Biochemist: An exposed phenylalanine lies amid the strands of the site on our target, a thioesterase from Azospirillum sp. TSA6c.

The target sequence is: MKLSAQETMAELIRFPWEPELQDARDLTPFVARIEKLEDLCGIRIGGISAHLDSVTADGLHFVKMMAEVTGLAGLGQVLDASVTVQCVAYDAAGRIVGVADEMLWQSGFRGMHALSVNLFCQAKPERFVIFPRK

The starting minibinder, 88 residues long, is: EPKHEIRTLTVTVPREPGLYRRTVTAGGRRFVVDVDLPSPEPDDLTVRVTLGDDPELELVRAVVKPHAEGPEVIIRIRVALRRRPRRR

The predicted pose of the binder on its target:
Amino acid sequence: MKLSAQETMAELIRFPWEPELQDARDLTPFVARIEKLEDLCGIRIGGISAHLDSVTADGLHFVKMMAEVTGLAGLGQVLDASVTVQCVAYDAAGRIVGVADEMLWQSGFRGMHALSVNLFCQAKPERFVIFPRK
Amino acid sequence: EPKHEIRTLTVTVPREPGLYRRTVTAGGRRFVVDVDLPSPEPDDLTVRVTLGDDPELELVRAVVKPHAEGPEVIIRIRVALRRRPRRR
Repeated sequence: MKLSAQETMAELIRFPWEPELQDARDLTPFVARIEKLEDLCGIRIGGISAHLDSVTADGLHFVKMMAEVTGLAGLGQVLDASVTVQCVAYDAAGRIVGVADEMLWQSGFRGMHALSVNLFCQAKPERFVIFPRK
Repeated sequence: EPKHEIRTLTVTVPREPGLYRRTVTAGGRRFVVDVDLPSPEPDDLTVRVTLGDDPELELVRAVVKPHAEGPEVIIRIRVALRRRPRRR
């Protein structure tokens, strides 16, 4: 008795249909991290969510992104300098269509911070990279 | 070819309840920033950003991020501007 027909059917139903129907405004799967830069800055960017908030008639795409930044040394960690968290958005051709910077302020960081990153994208964004830098 | 100009404004106000007005130039454009800080908590503030009389550009959207730094609140504002349509 062969079970491959049921496996093929489940794969077929899942693959071509469900992702397109569920997540038109959810951009979370298209956000990538640069963990080596997180390591160099002593933080971890996690819990990332992103959604398309609005598109104006003239094509400005507004993306709202949330993340949790935690210190690699744990709760209570202070930073030795403020860290910039940058997010870059790209279109389908790989051109940059939006950039946002958010400050992780030295004075307020105690090992964890909820971060809001909002992007003005001048064309439809297809993927994002979020990373810290000093 | 982008249809929008993106600018960053930074203004500073005392960390005291009050109404504040600041004028900022960014990218050759003048902005008036009105801040209502109802308490010493910077997350309670509201901001009104006005592009000075500009026949070519209009303000489309703004994102406001306040941060307390000692006795001051530093307010970063990112604005999206577009060209006004011509009328004939």

Structural biologist: That is the target's Phe120. All structures and binding effects here are predictions rather than measurements, and may be mistaken.

Biochemist: Is binding impaired by V63M in the binder?

Structural biologist: Yes, it is predicted to be. Val63 nestles against the target's Phe62, Asn118 and Phe120. Methionine yields no reliable pose, perhaps because it is too long for that space.

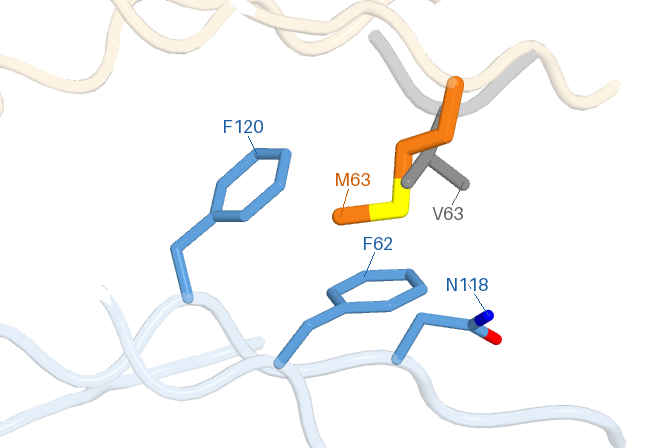
V63M overlaid on the earlier pose, with the old side chain gray, the new one orange, and target Phe62, Asn118 and Phe120 blue. These views use one predicted model apiece and draw its polar contacts as dashes; the description keeps to bonds found in a majority of the models.

Biochemist: Which way does binding move with A80S?

Structural biologist: Downward, in the prediction. Ala80 touches the target's Phe120, and the serine variant cannot be placed with confidence. A hydroxyl probably suits that ring less than a plain methyl does.

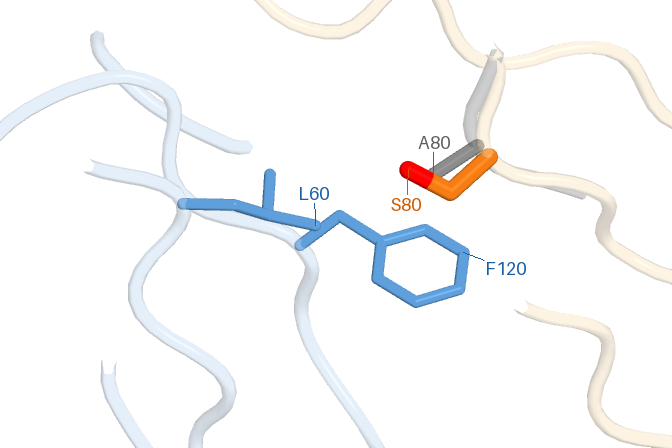
A80S on the earlier pose, beside target Leu60 and Phe120.

Biochemist: True or false: A68S changes binding very little.

Structural biologist: True, as modelled. Neither side chain keeps a steady hold on the target, and the starting sequence remains the working design.

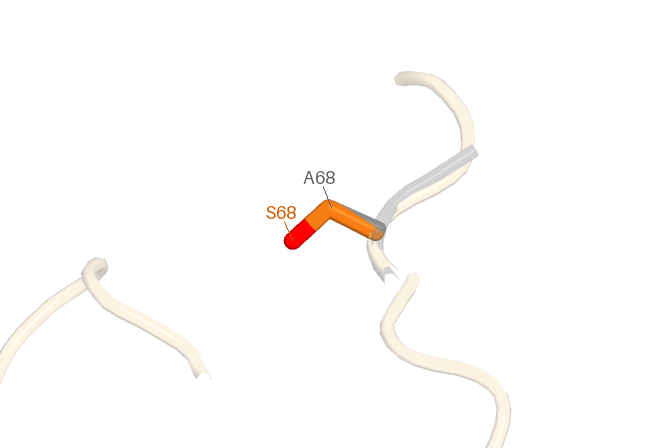
A68S, with no target residue near enough to draw.

Biochemist: Does I6P impair binding?

Structural biologist: Yes, the predicted loss is large. Ile6 leans on the target's Phe120, whereas proline leaves no dependable pose. Lacking a backbone NH, it may distort the binder's first strand as well as sacrifice that contact.

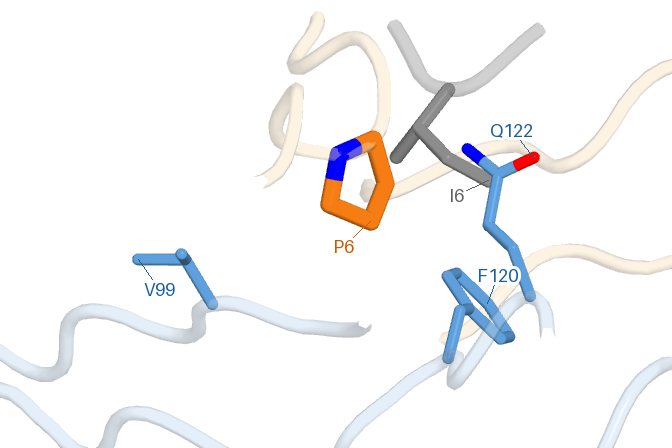
I6P on the earlier pose, near target Val99, Phe120 and Gln122.

Biochemist: What direction does H4K take?

Structural biologist: Computed binding deteriorates. His4, in a binder loop, rests against the target's Asp58 and Leu60, with a backbone hydrogen bond to Gln122. With lysine the pose is uncertain, which suggests that a flat ring fits better than a flexible cation, despite the nearby acid.

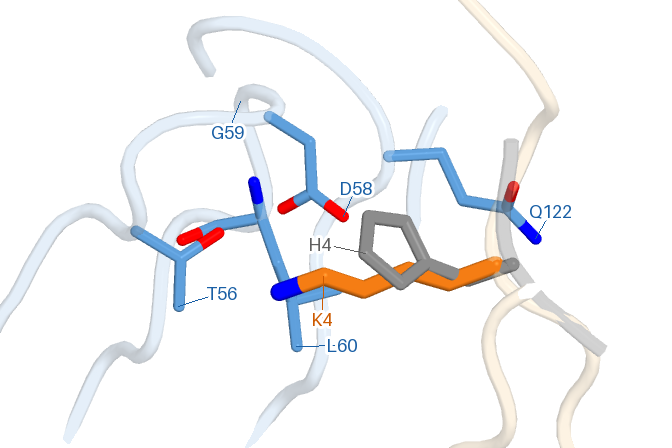
H4K on the earlier pose, near target Asp58, Leu60 and Gln122.

Biochemist: True or false: R78T makes little difference.

Structural biologist: False; predicted binding improves. Arg78 hydrogen-bonds to the target backbone at Val99 and Asn118 and touches Ala100 and Phe120. Threonine keeps only Phe120, but the pose shifts: binder His67 now hydrogen-bonds to target Ser107, while binder Ile74 and Arg76 meet target Trp105 and Met103, respectively. The short, strand-friendly side chain may let the binder settle more comfortably. R78T joins the working design.

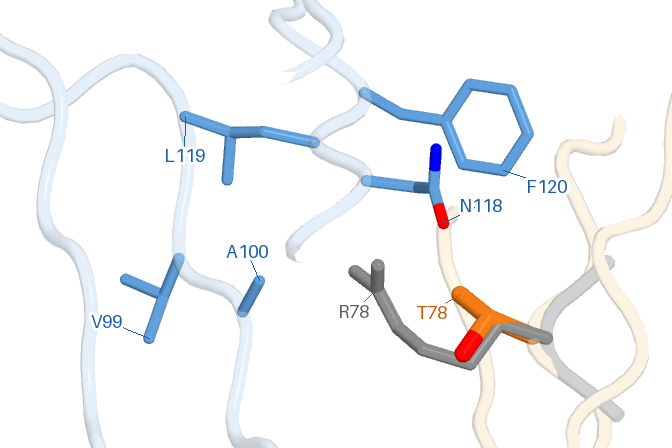
R78T with target Val99, Ala100, Asn118 and Phe120.

Biochemist: On that background, is binding impaired by V63L?

Structural biologist: Yes, it is expected to weaken. Leucine reaches the same target residues as valine, and binder Ala80 gains target Leu60. However, binder Lys65 and His67 lose their hydrogen bonds to target Asn118 and Ser107. As with methionine, extra bulk seems to disturb the fit.

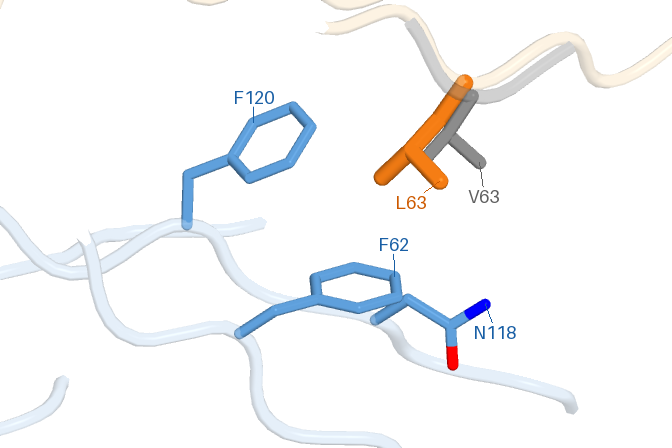
V63L with target Phe62, Asn118 and Phe120.

Biochemist: Where does K65Q send binding?

Structural biologist: Sharply downward, by prediction. Lys65 forms a salt bridge with the target's Glu102 and hydrogen-bonds to its Asn118 and the backbone of Ser116. Neutral glutamine cannot form that bridge, which may be why no convincing pose emerges.

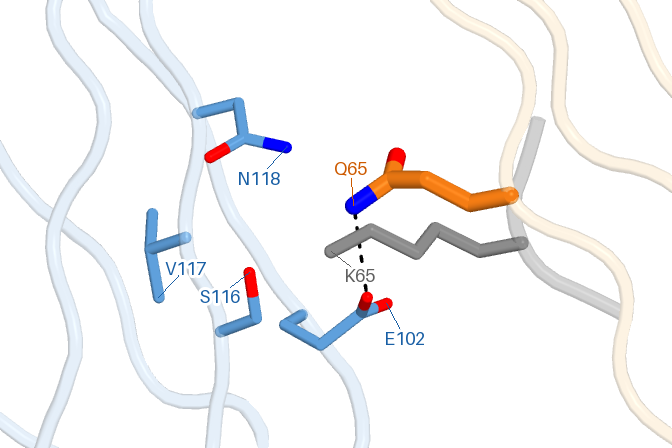
K65Q with target Glu102, Ser116 and Asn118.

Biochemist: True or false: K65T leaves binding much as it is.

Structural biologist: False; modelled binding deteriorates. Threonine only grazes the target's Glu102. Binder Arg76 trades its contact with target Met103 for a salt bridge to Asp101, and binder His67 loses its bond to target Ser107. Threonine apparently lacks the reach and charge to replace lysine.

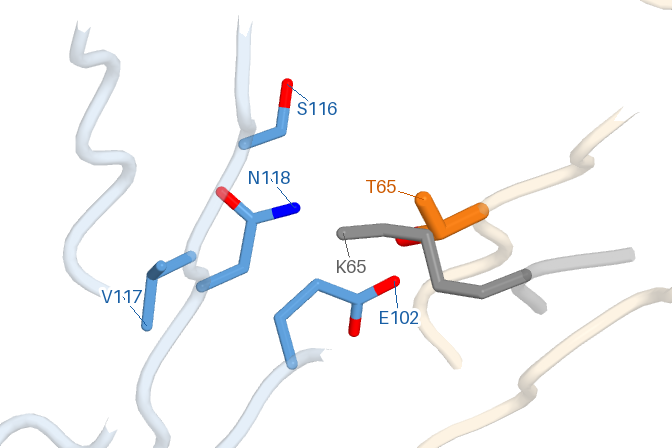
K65T with target Glu102, Ser116 and Asn118.

Biochemist: Is binding impaired by K65R?

Structural biologist: Yes, according to the prediction. Arginine keeps the salt bridge to target Glu102 but not lysine's hydrogen bonds, and binder Val63 loses touch with target Asn118. Shape appears to matter alongside charge, and Lys65 stays.

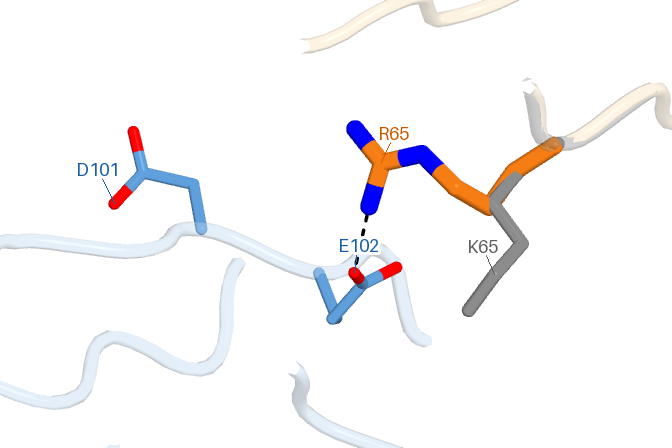
K65R with the earlier binder laid onto the new pose, near target Asp101 and Glu102.

Biochemist: Which way does H4F move binding?

Structural biologist: Upward; computed binding improves. Phenylalanine gives up histidine's hydrogen bond to target Asp58, yet keeps the backbone bond to Gln122 and spreads across Gly59 and Gln122 as well as Asp58 and Leu60. Binder Lys3 adds a backbone bond to target Gln122, though binder Lys65 loses its bond to target Asn118. The larger, nonpolar ring plausibly covers this patch better. The mutation is carried forward.

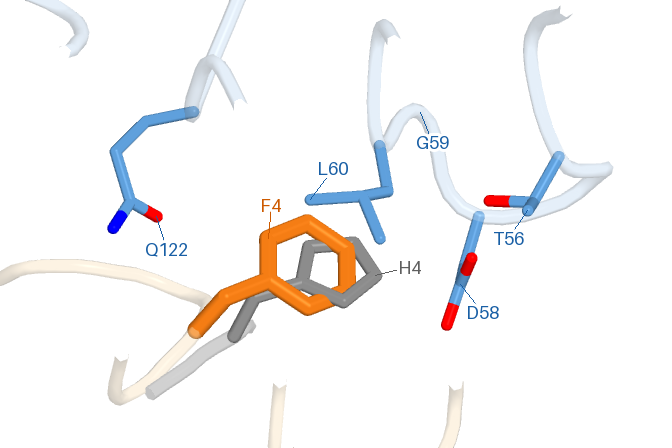
H4F with target Asp58, Gly59, Leu60 and Gln122.

Biochemist: True or false: I6K hardly changes binding relative to this working design.

Structural biologist: False; predicted binding falls steeply. Isoleucine offers a hydrocarbon surface to the target's Phe120, and the lysine variant has no trustworthy pose. Burying a charge there is probably costly. Like proline, lysine also removes a branched side chain well suited to a strand.

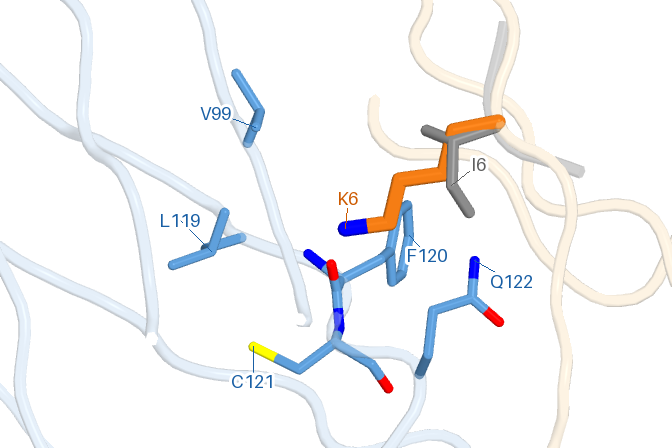
I6K on the earlier pose, near target Val99, Phe120 and Gln122.

Biochemist: Does R76E impair binding?

Structural biologist: Yes, severely, as modelled. Arg76 hydrogen-bonds to the target's Asp101 backbone, pairs with Glu102 and lies against Met103. Glutamate makes no lasting contact, and binder His67 loses its bond to target Ser107. This acidic stretch likely repels another negative charge.

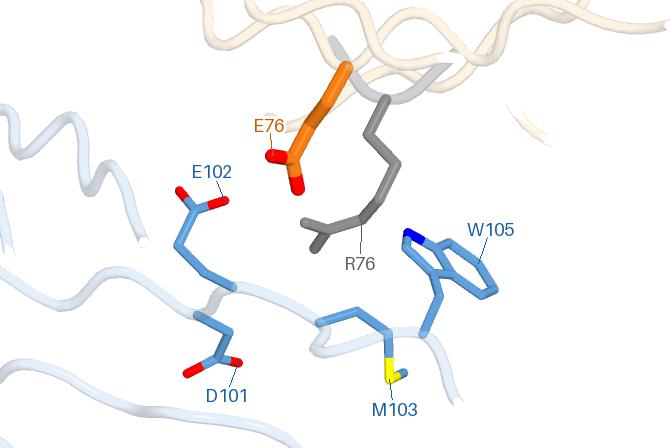
R76E with target Asp101, Glu102, Met103 and Trp105.

Biochemist: What is the direction for A68P?

Structural biologist: Downward, in the prediction. Ala68 merely brushes the target's Ser107, and proline has no stable contact. So small a difference hardly explains the result, though proline may strain the strand.

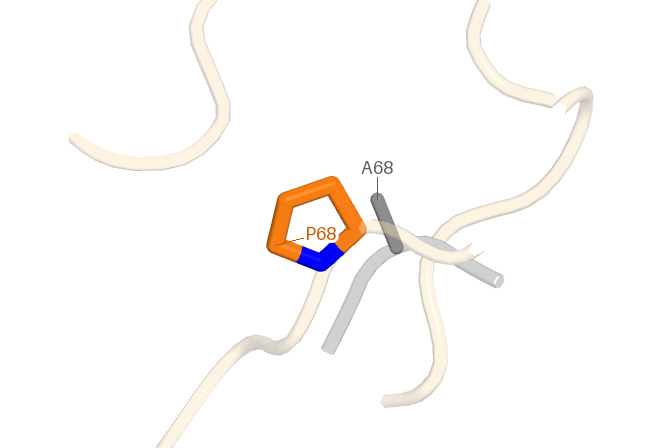
A68P, with no target residue within drawing range.

Biochemist: True or false: A62S has little effect.

Structural biologist: True; expected binding is about the same. Alanine's contact with target Leu3 disappears, the pose shifts, and binder Lys65 regains its bond to target Asn118. These changes may offset each other, and the step is not kept.

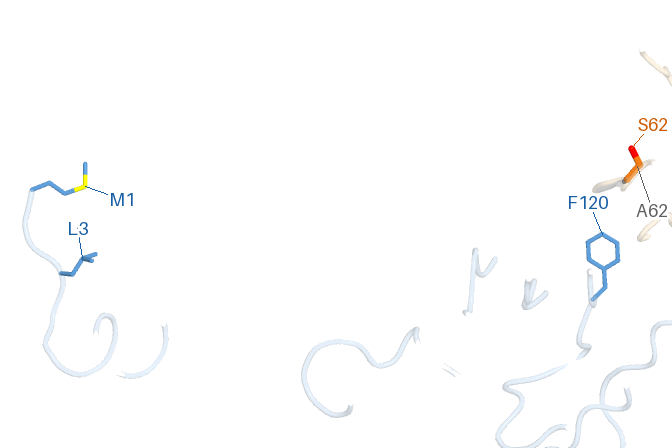
A62S with target Met1, Leu3 and Phe120.

Biochemist: Is binding impaired by P38I?

Structural biologist: Not at all; it is predicted to be enhanced. Neither residue has a steady target contact, but binder Val60 now meets target Leu60, and binder Lys65 recovers its bond to target Asn118. The effect looks indirect: isoleucine may make the binder's third strand more regular. The mutation is kept.

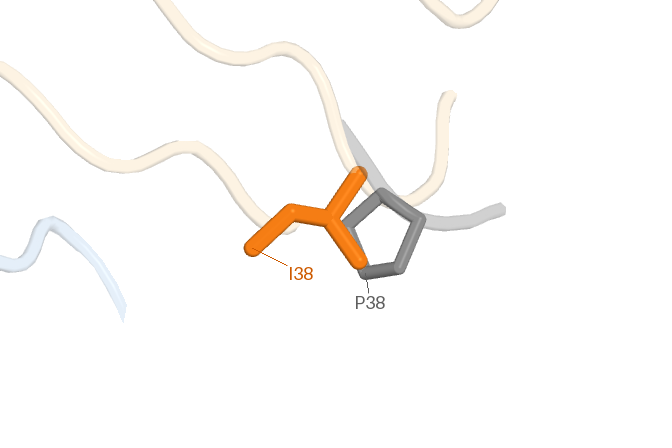
P38I, with no target residue close enough to show.

Biochemist: Which design comes out best overall?

Structural biologist: H4F+P38I+R78T, which has a confidently modelled interface and is predicted to bind far better than the start.

Its sequence is: EPKFEIRTLTVTVPREPGLYRRTVTAGGRRFVVDVDLISPEPDDLTVRVTLGDDPELELVRAVVKPHAEGPEVIIRITVALRRRPRRR

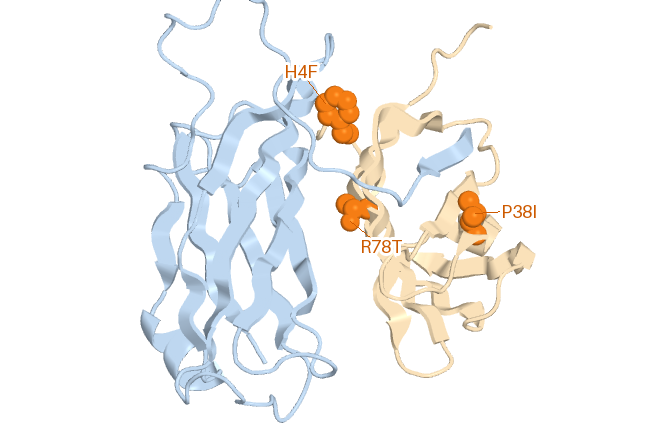
The final complex, with the target pale blue, the binder pale orange and the side chains of H4F+P38I+R78T as orange spheres.

Biochemist: So what does this target want from a binder?

Structural biologist: The predictions favor compact, largely nonpolar side chains around the target's Phe120: binder Ile6, Val63, Thr78 and Ala80. They favor an aromatic ring at binder position 4, over target Gly59 and Leu60, and positive charge facing target Asp101 and Glu102, with lysine specifically at binder position 65 and arginine at 76. Away from the interface, isoleucine is preferred to proline at binder position 38.

Binder Arg61 and Arg82 also form salt bridges to target Asp53 and Asp58, and binder His67 and Ile74 contact target Trp105, although no step tests those positions.

On the binder, the predictions argue against extra bulk at 63, a long arginine at 78, a hydroxyl at 80, lysine at 4 or 6, an acid at 76, and proline at strand positions 6 and 68.